# Editing a minibinder against a DSBA-like thioredoxin domain

A histidine sits between a pair of valines near one end of a long helical stretch of our target, a DSBA-like thioredoxin domain-containing protein from Pseudomonadota. The binding site continues past arginines to a tyrosine and takes in a neighboring patch with a glutamate and a proline. Every structure and binding outcome discussed here is computed rather than measured.

Target sequence: MLTVYIDFKSPASYLAINPVLALVERHGIALAWKPFRTSEREAPTVTDNASVAQMHRKVRAVSRRVIQQKYAAHQGISLEFPEAVGNTDLALGALALTSGDPLPFINAAFAAYWTDHADLNAPTALAILMSETIGEDFVLDEKSCLDALESSQAEAEKLGVVDAPAFIIRDQLFIGREHLPWIDEIIRIET

Starting binder, 63 residues with two helices: GMLTLDEINMDYEMADRNFTESARKAREEGEKTGDKNVEKKVEKLFKEFVKDVAKLLKQLAKL

A model of the two together, with the target as the first chain:
């Protein structure tokens, strides 16, 4: 079983979805999705009196976004950065409460955020999204979602998860999608 | 040889981590030793990071 921790506002989480699906299909292994609330930040604004360190942070942030957008283009997905980082807590809580296959919801939520900058913390819009993807059986209860998120978050942090995407395979934790080639090799060697 | 998309991402994250950790260590050691050349050392490390990113972007453009 490969367990994957994601946040919808995390561009690296979105870029990991298709590679993860290909990896688990290639090896015939089970997949579980879990939420992890990240601390995403807007690109730094540099003023006329900016320090060298502030300039370095700006250049690094821009470089990362350029590389991430080229990766998105190679996958055929949109990765349009919003002016302000959105709150995704309610959508993450809804993910924690899903009992069936969450993948249709996961794909729709990422696309809504990274194409349209949808508010994934808006109860009415999120209820519509859940109904359209996983069916009318899902009932959105805001308190239950937020309680489920906080419980899932505490468990993930206890396991050492500090960012998303994160991966657990055969009792090993990997933080960041750059580890996917190594995860692929670990699975291949042990099967 | 030519790197795959996954290898380019691994190399990017390695270059970023190498810069941030080396800069942190240089500043910590410089504070302890009173080294006046810390920011010159950090700027050299940053220029290497920029060169590494530029190479990776060229490789990515070929895919």
């Amino acid at each position: 079983m490969l367990t994957v921790y994601i946040d919808f506002k995390s561009p690296a989480s979105y870029l990991a979805i298709n590679p993860v699906l290909a990896l688990v299909e290639r090896h015939g292994i089970a997949l579980a999705w879990k939420p992890f609330r990240t601390s995403e930040r807007e690109a730094p604004t540099v003023t006329d009196n900016a320090s060298v360190a502030q300039m370095h942070r700006k250049v690094r942030a821009v470089s990362r976004r350029v590389i991430q957008q080229k990766y998105a283009a190679h996958q055929g997905i949109s990765l349009e950065f919003p002016e302000a980082v959105g709150n995704t807590d309610l959508a993450l809580g809804a993910l924690a409460l899903t009992s069936g296959d969450p993948l249709p919801f996961i794909n729709a939520a990422f696309a809504a955020y990274w194409t349209d900058h949808a508010d994934l913390n808006a109860p009415t819009a999120l209820a519509i999204l859940m109904s359209e993807t996983i069916g009318e059986d899902f009932v959105l209860d805001e308190k239950s979602c937020l309680d489920a998120l906080e419980s899932s978050q505490a468990e993930a942090e206890k396991l050492g998860v500090v960012d998303a995407p994160a991966f657990i395979i055969r009792d090993q934790l990997f933080i960041g999608r750059e580890h996917l080639p190594w995860i692929d090799e670990i699975i291949r060697i042990e099967t | 040889g030519m790197l795959t998309l996954d290898e380019i991402n691994m190399d990017y994250e390695m270059a970023d981590r190498n810069f941030t950790e080396s800069a942190r260590k240089a500043r910590e050691e410089g504070e302890k030793t009173g080294d006046k050349n810390v920011e010159k050392k950090v700027e050299k490390l940053f220029k290497e990071f920029v060169k590494d990113v530029a190479k990776l972007l060229k490789q990515l453009a070929k895919l």

Each candidate carries one edit and is compared with the parent sequence, meaning the best design so far.

## Leu63→Met

With Leu63→Met, predicted affinity stays about that of the parent sequence. This last residue of the binder lies in a loop and only grazes the target's His74, as either leucine or methionine. So peripheral a contact probably matters little, and the edit is dropped.

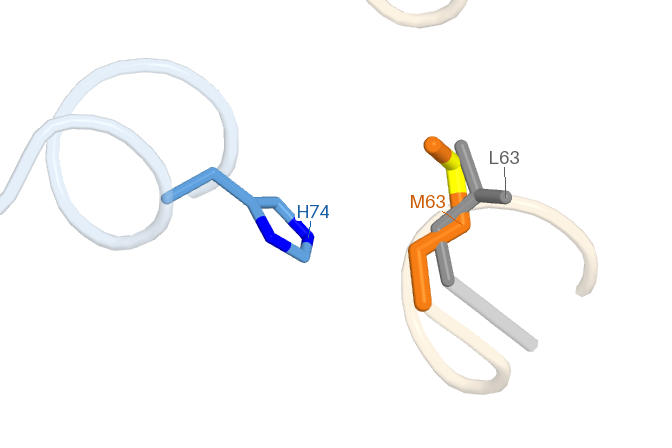
Leu63→Met beside His74, with the old side chain gray, the new one orange and the target's residues blue. The close-ups each come from a single predicted structure, whose polar contacts are dashed; the text goes by what most predictions agree on, which may be fewer bonds.

## Phe19→Asp

For the Phe19→Asp candidate, predicted binding deteriorates sharply. In helix 1, the phenylalanine rests against the target's His56 and Arg60. With aspartate, no reliable binding arrangement emerges, so we cannot inspect new contacts. A small charged group is presumably a poor substitute for the broad ring, and Phe19 stays.

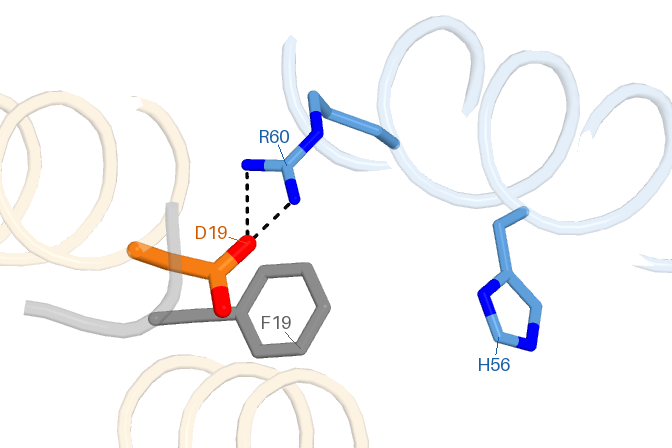
Phe19→Asp with the target's His56 and Arg60.

## Val42→Ser

Val42→Ser loosens the binder's predicted grip. Both side chains at this helix 2 position just brush the target's His56, and the binder's Glu39 gains contact with the target's Val52. These contacts do not explain the loss, though polar serine may support the binder's fold less well. Valine stays.

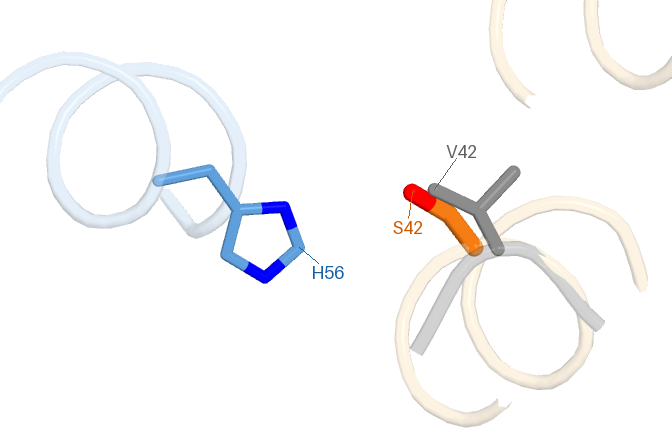
Val42→Ser near the target's His56.

## Glu28→Ala

The Glu28→Ala candidate is expected to associate about as readily as the parent sequence. Neither residue at this helix 1 position makes lasting contact with the target, which fits the unchanged outcome. The edit is not kept.

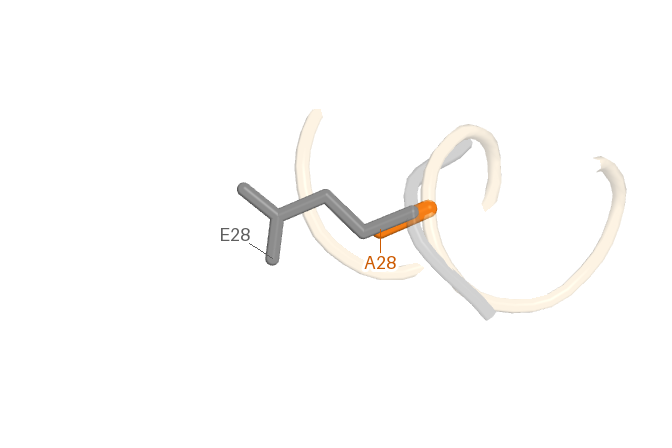
Glu28→Ala, with no target residue close enough to draw.

## Phe19→Met

In the modelled complex, Phe19→Met binds far less favorably than the parent sequence. Methionine keeps the contact with the target's Arg60 but loses His56. Since both a charged and a nonpolar replacement fare badly, the position seems to need the flat aromatic ring itself. Phe19 again stays.

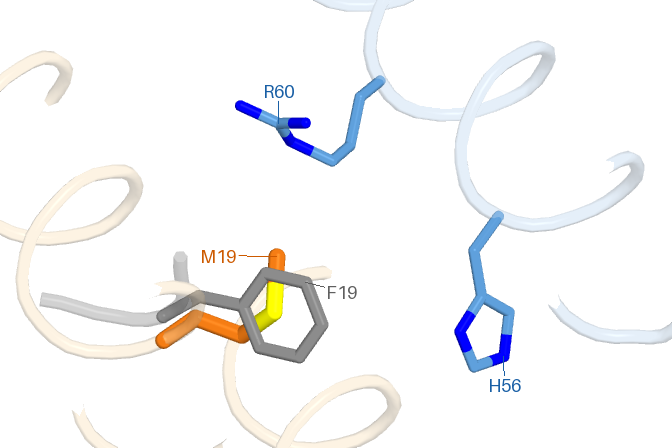
Phe19→Met with the target's His56 and Arg60.

## Met10→Phe

Predicted affinity improves with Met10→Phe. Methionine in helix 1 lies against the target's Pro181 and Trp182, whereas phenylalanine leans on Glu178. The rigid ring may cover the nonpolar stem of that glutamate well, although the exchange of partners does not settle the cause. This candidate becomes the parent sequence.

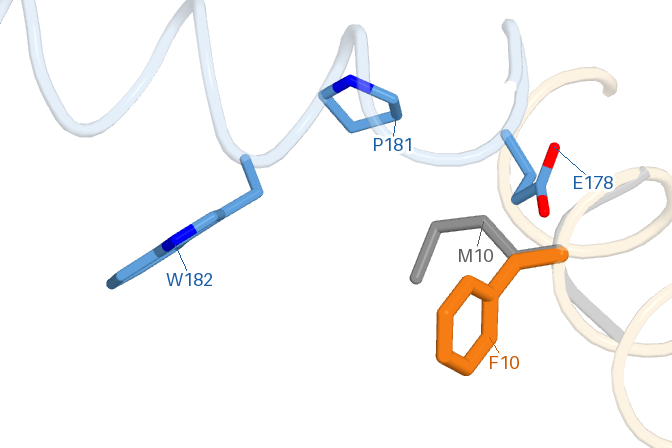
Met10→Phe with the target's Glu178, Pro181 and Trp182.

## Phe49→Trp

With Phe49→Trp, binding is expected to improve further. Phenylalanine in helix 2 meets the target's Arg60, and tryptophan reaches Ser63 as well. Its larger ring plausibly offers more surface to the arginine and its surroundings.

Elsewhere, the binder's Tyr12 gains a hydrogen bond to the target's Arg64 backbone and Thr20 gains one to Arg60, while Leu5 and Asn9 lose backbone hydrogen bonds with the target's Tyr71. Trp49 is carried forward alongside Phe10.

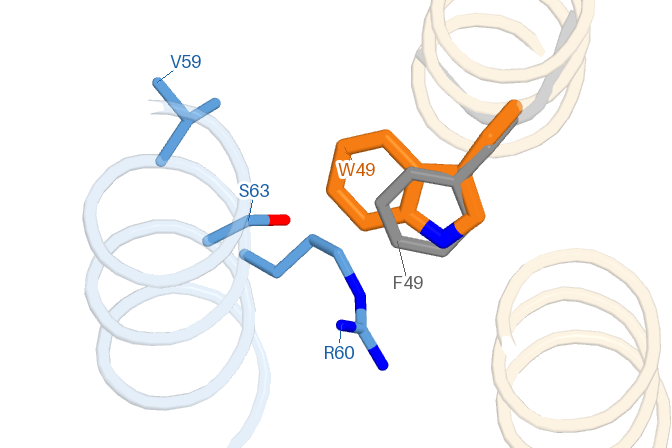
Phe49→Trp with the target's Val59, Arg60 and Ser63.

## Leu60→Phe

Leu60→Phe leaves the predicted grip much as it was. Near the end of helix 2, leucine touches the target's Ile67, Lys70 and Tyr71. Phenylalanine gives up Ile67, while the binder's Leu5 and Asn9 recover their bonds with Tyr71. Gains and losses may cancel, and leucine stays.

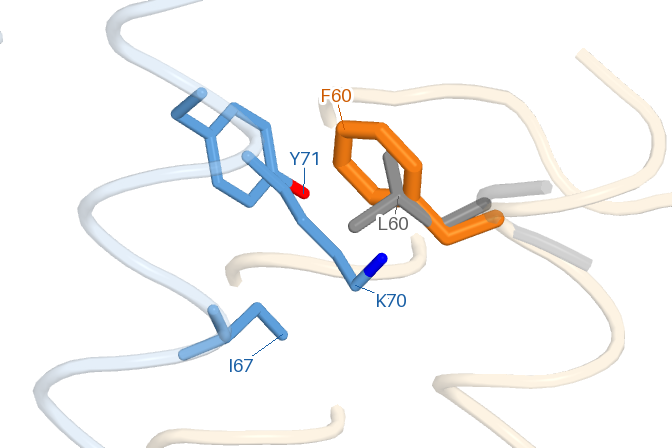
Leu60→Phe with the target's Ile67, Lys70 and Tyr71.

## Leu57→Asp

The Leu57→Asp candidate is expected to associate less readily than the parent sequence. Leucine in helix 2 covers the target's Ile67 and Lys70, but aspartate only skims Ser63. The binder shifts, gaining contacts around the target's Tyr71 and losing its Asn9 hydrogen bond to Arg177. A short, charged side chain likely suits this greasy surface poorly, so the edit is dropped.

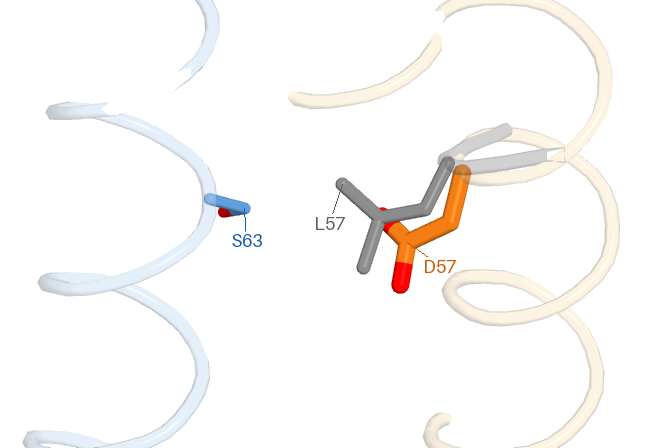
Leu57→Asp near the target's Ser63, with the old binder superimposed on the new pose.

## Tyr12→Ala

The Tyr12→Ala candidate is predicted to bind less favorably than the parent sequence. From helix 1, tyrosine lies against the target's Arg64 and Ile67 and hydrogen-bonds to the Arg64 backbone. Alanine keeps only a glancing contact with Ile67. Removing both the ring and its hydroxyl probably explains the loss, though this edit cannot separate their roles. Tyr12 stays.

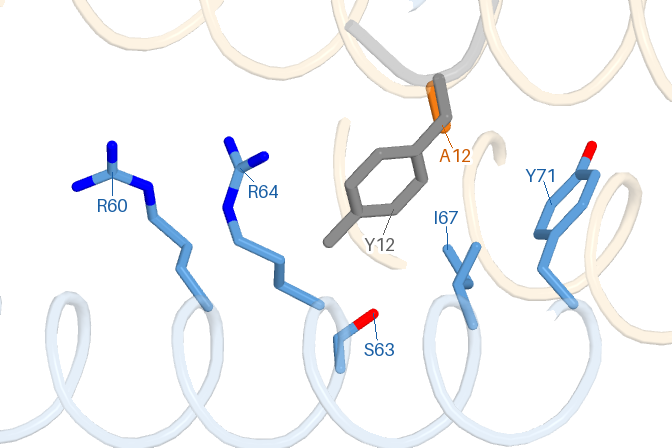
Tyr12→Ala with the target's Arg60, Ser63, Arg64, Ile67 and Tyr71.

## Glu13→Tyr

Predicted affinity falls with Glu13→Tyr. This helix 1 glutamate forms a salt bridge with the target's Arg64 but also sits near the like-charged Glu178. Tyrosine still touches Glu178 and removes that repulsion, at the cost of the bridge.

The binder's Arg17 also loses its salt bridge to Glu178, and Tyr12 its bond to the Arg64 backbone, although contacts with Tyr71 return. The charge network appears worth more than relief from one unfavorable pairing, and Glu13 stays.

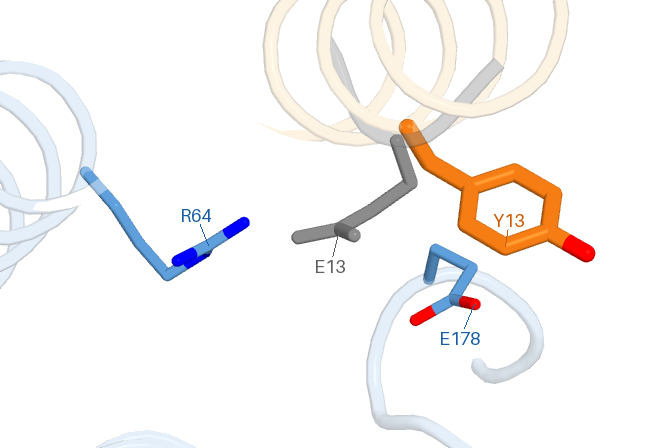
Glu13→Tyr with the target's Arg64 and Glu178.

## Lys47→Glu

For the Lys47→Glu candidate, computed binding improves. Neither residue at this helix 2 position holds a steady contact with the target. Elsewhere, the binder's Leu5 gains contacts with the target's Lys70 and Tyr71, while Phe19 and Thr20 lose theirs with Arg60.

Direct contacts therefore offer no explanation. The charge reversal might suit the arginine-rich site from a distance, or subtly adjust the binder's helices. This candidate becomes the parent sequence.

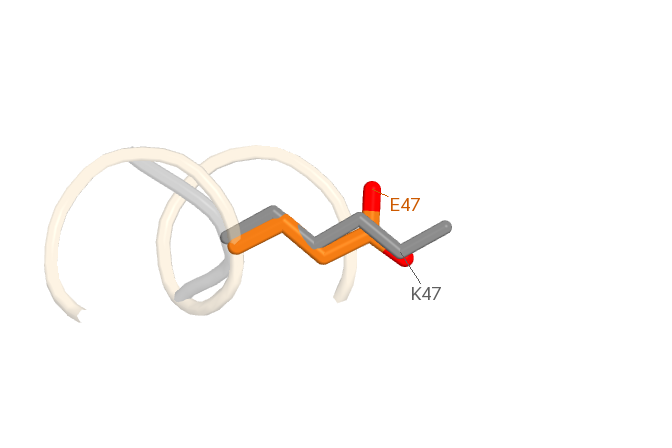
Lys47→Glu, with the old binder superimposed on the new pose and no target residue close enough to draw.

## Glu43→Asp

Glu43→Asp weakens the binder's predicted hold. In the parent sequence, this helix 2 glutamate rests against the target's Val52. The shorter aspartate keeps that contact and adds a hydrogen bond to His56. However, the binder's Tyr12 loses its hydrogen bonds to Ser63 and the Arg64 backbone, which may outweigh this and other gains. A new bond has to be judged across the whole interface, and Glu43 stays.

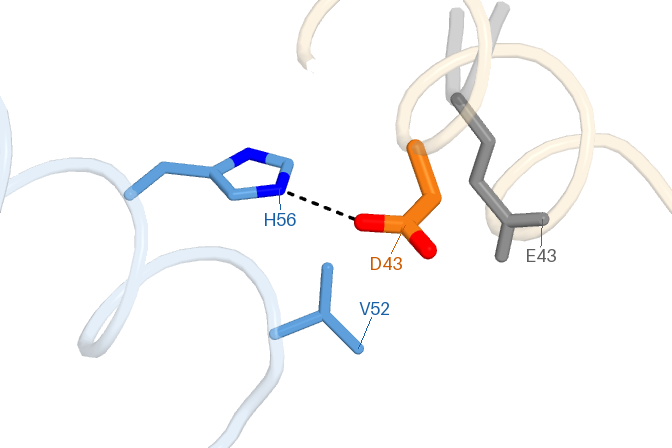
Glu43→Asp with the target's Val52 and His56.

## Phe46→Leu

The Phe46→Leu candidate is expected to associate about as readily as the parent sequence. Phenylalanine in helix 2 touches the target's Val52, Met55 and His56, and leucine loses only Met55. Nonpolar bulk seems sufficient here, with no need for a ring. The edit is not adopted.

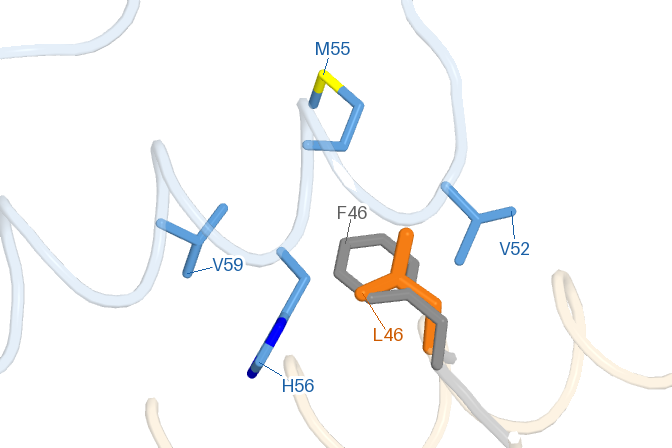
Phe46→Leu with the target's Val52, Met55, His56 and Val59.

## Leu57→Met

In the modelled complex, Leu57→Met binds about as favorably as the parent sequence. Leucine now lies against the target's Ser63, Val66 and Ile67, and methionine does the same. Together with the aspartate candidate, this suggests that the position needs a sizable hydrophobic side chain but tolerates different shapes. Leucine stays.

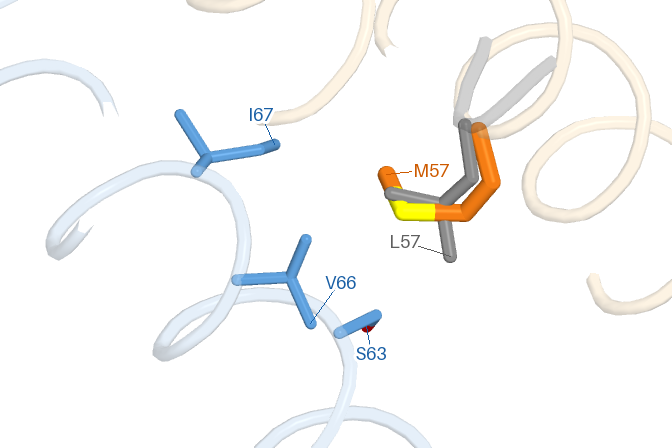
Leu57→Met with the target's Ser63, Val66 and Ile67.

## The resulting design

The best design overall combines Met10→Phe, Phe49→Trp and Lys47→Glu. It is predicted to bind far better than the starting binder, and its interface is modelled with confidence.

Final sequence: GMLTLDEINFDYEMADRNFTESARKAREEGEKTGDKNVEKKVEKLFEEWVKDVAKLLKQLAKL

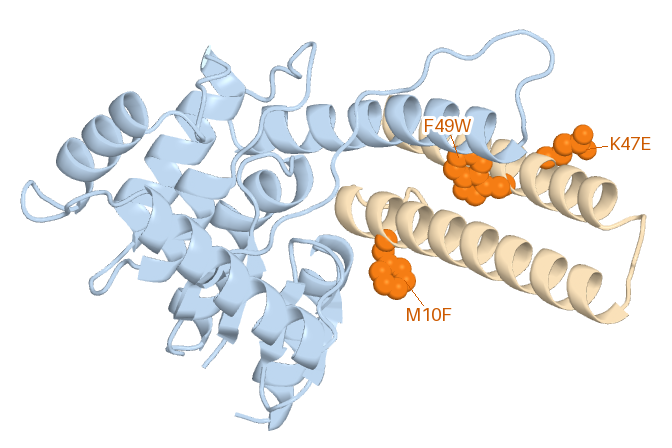
The whole final complex, with the target pale blue, the binder pale orange and side chains that differ from the start as orange spheres.

## What this target wants from a binder

The predictions favor aromatic side chains at several binder positions: Phe19 against the target's His56, Trp49 against His56, Val59 and Arg60, and Phe10 against Glu178. Tyr12 combines a ring with hydrogen bonding along the target's Arg60 to Ile67 stretch.

They also favor complementary charges, with the binder's Glu13 paired to the target's Arg64. The final model also has salt bridges from the binder's Asp16 to Arg60 and Arg64 and from Arg17 to Glu178, although those positions are not tested by edits. Away from the contact surface, glutamate is preferred to lysine at binder position 47, for uncertain reasons.

Binder positions 46, 57 and 60 cover the target's Val52, Val66 and Ile67 surfaces, and each accepts the alternative hydrophobic residue tried. The predictions argue against removing the rings at binder positions 12 and 19, trading away the charge at 13, shortening Glu43, or placing serine at 42 or aspartate at 57.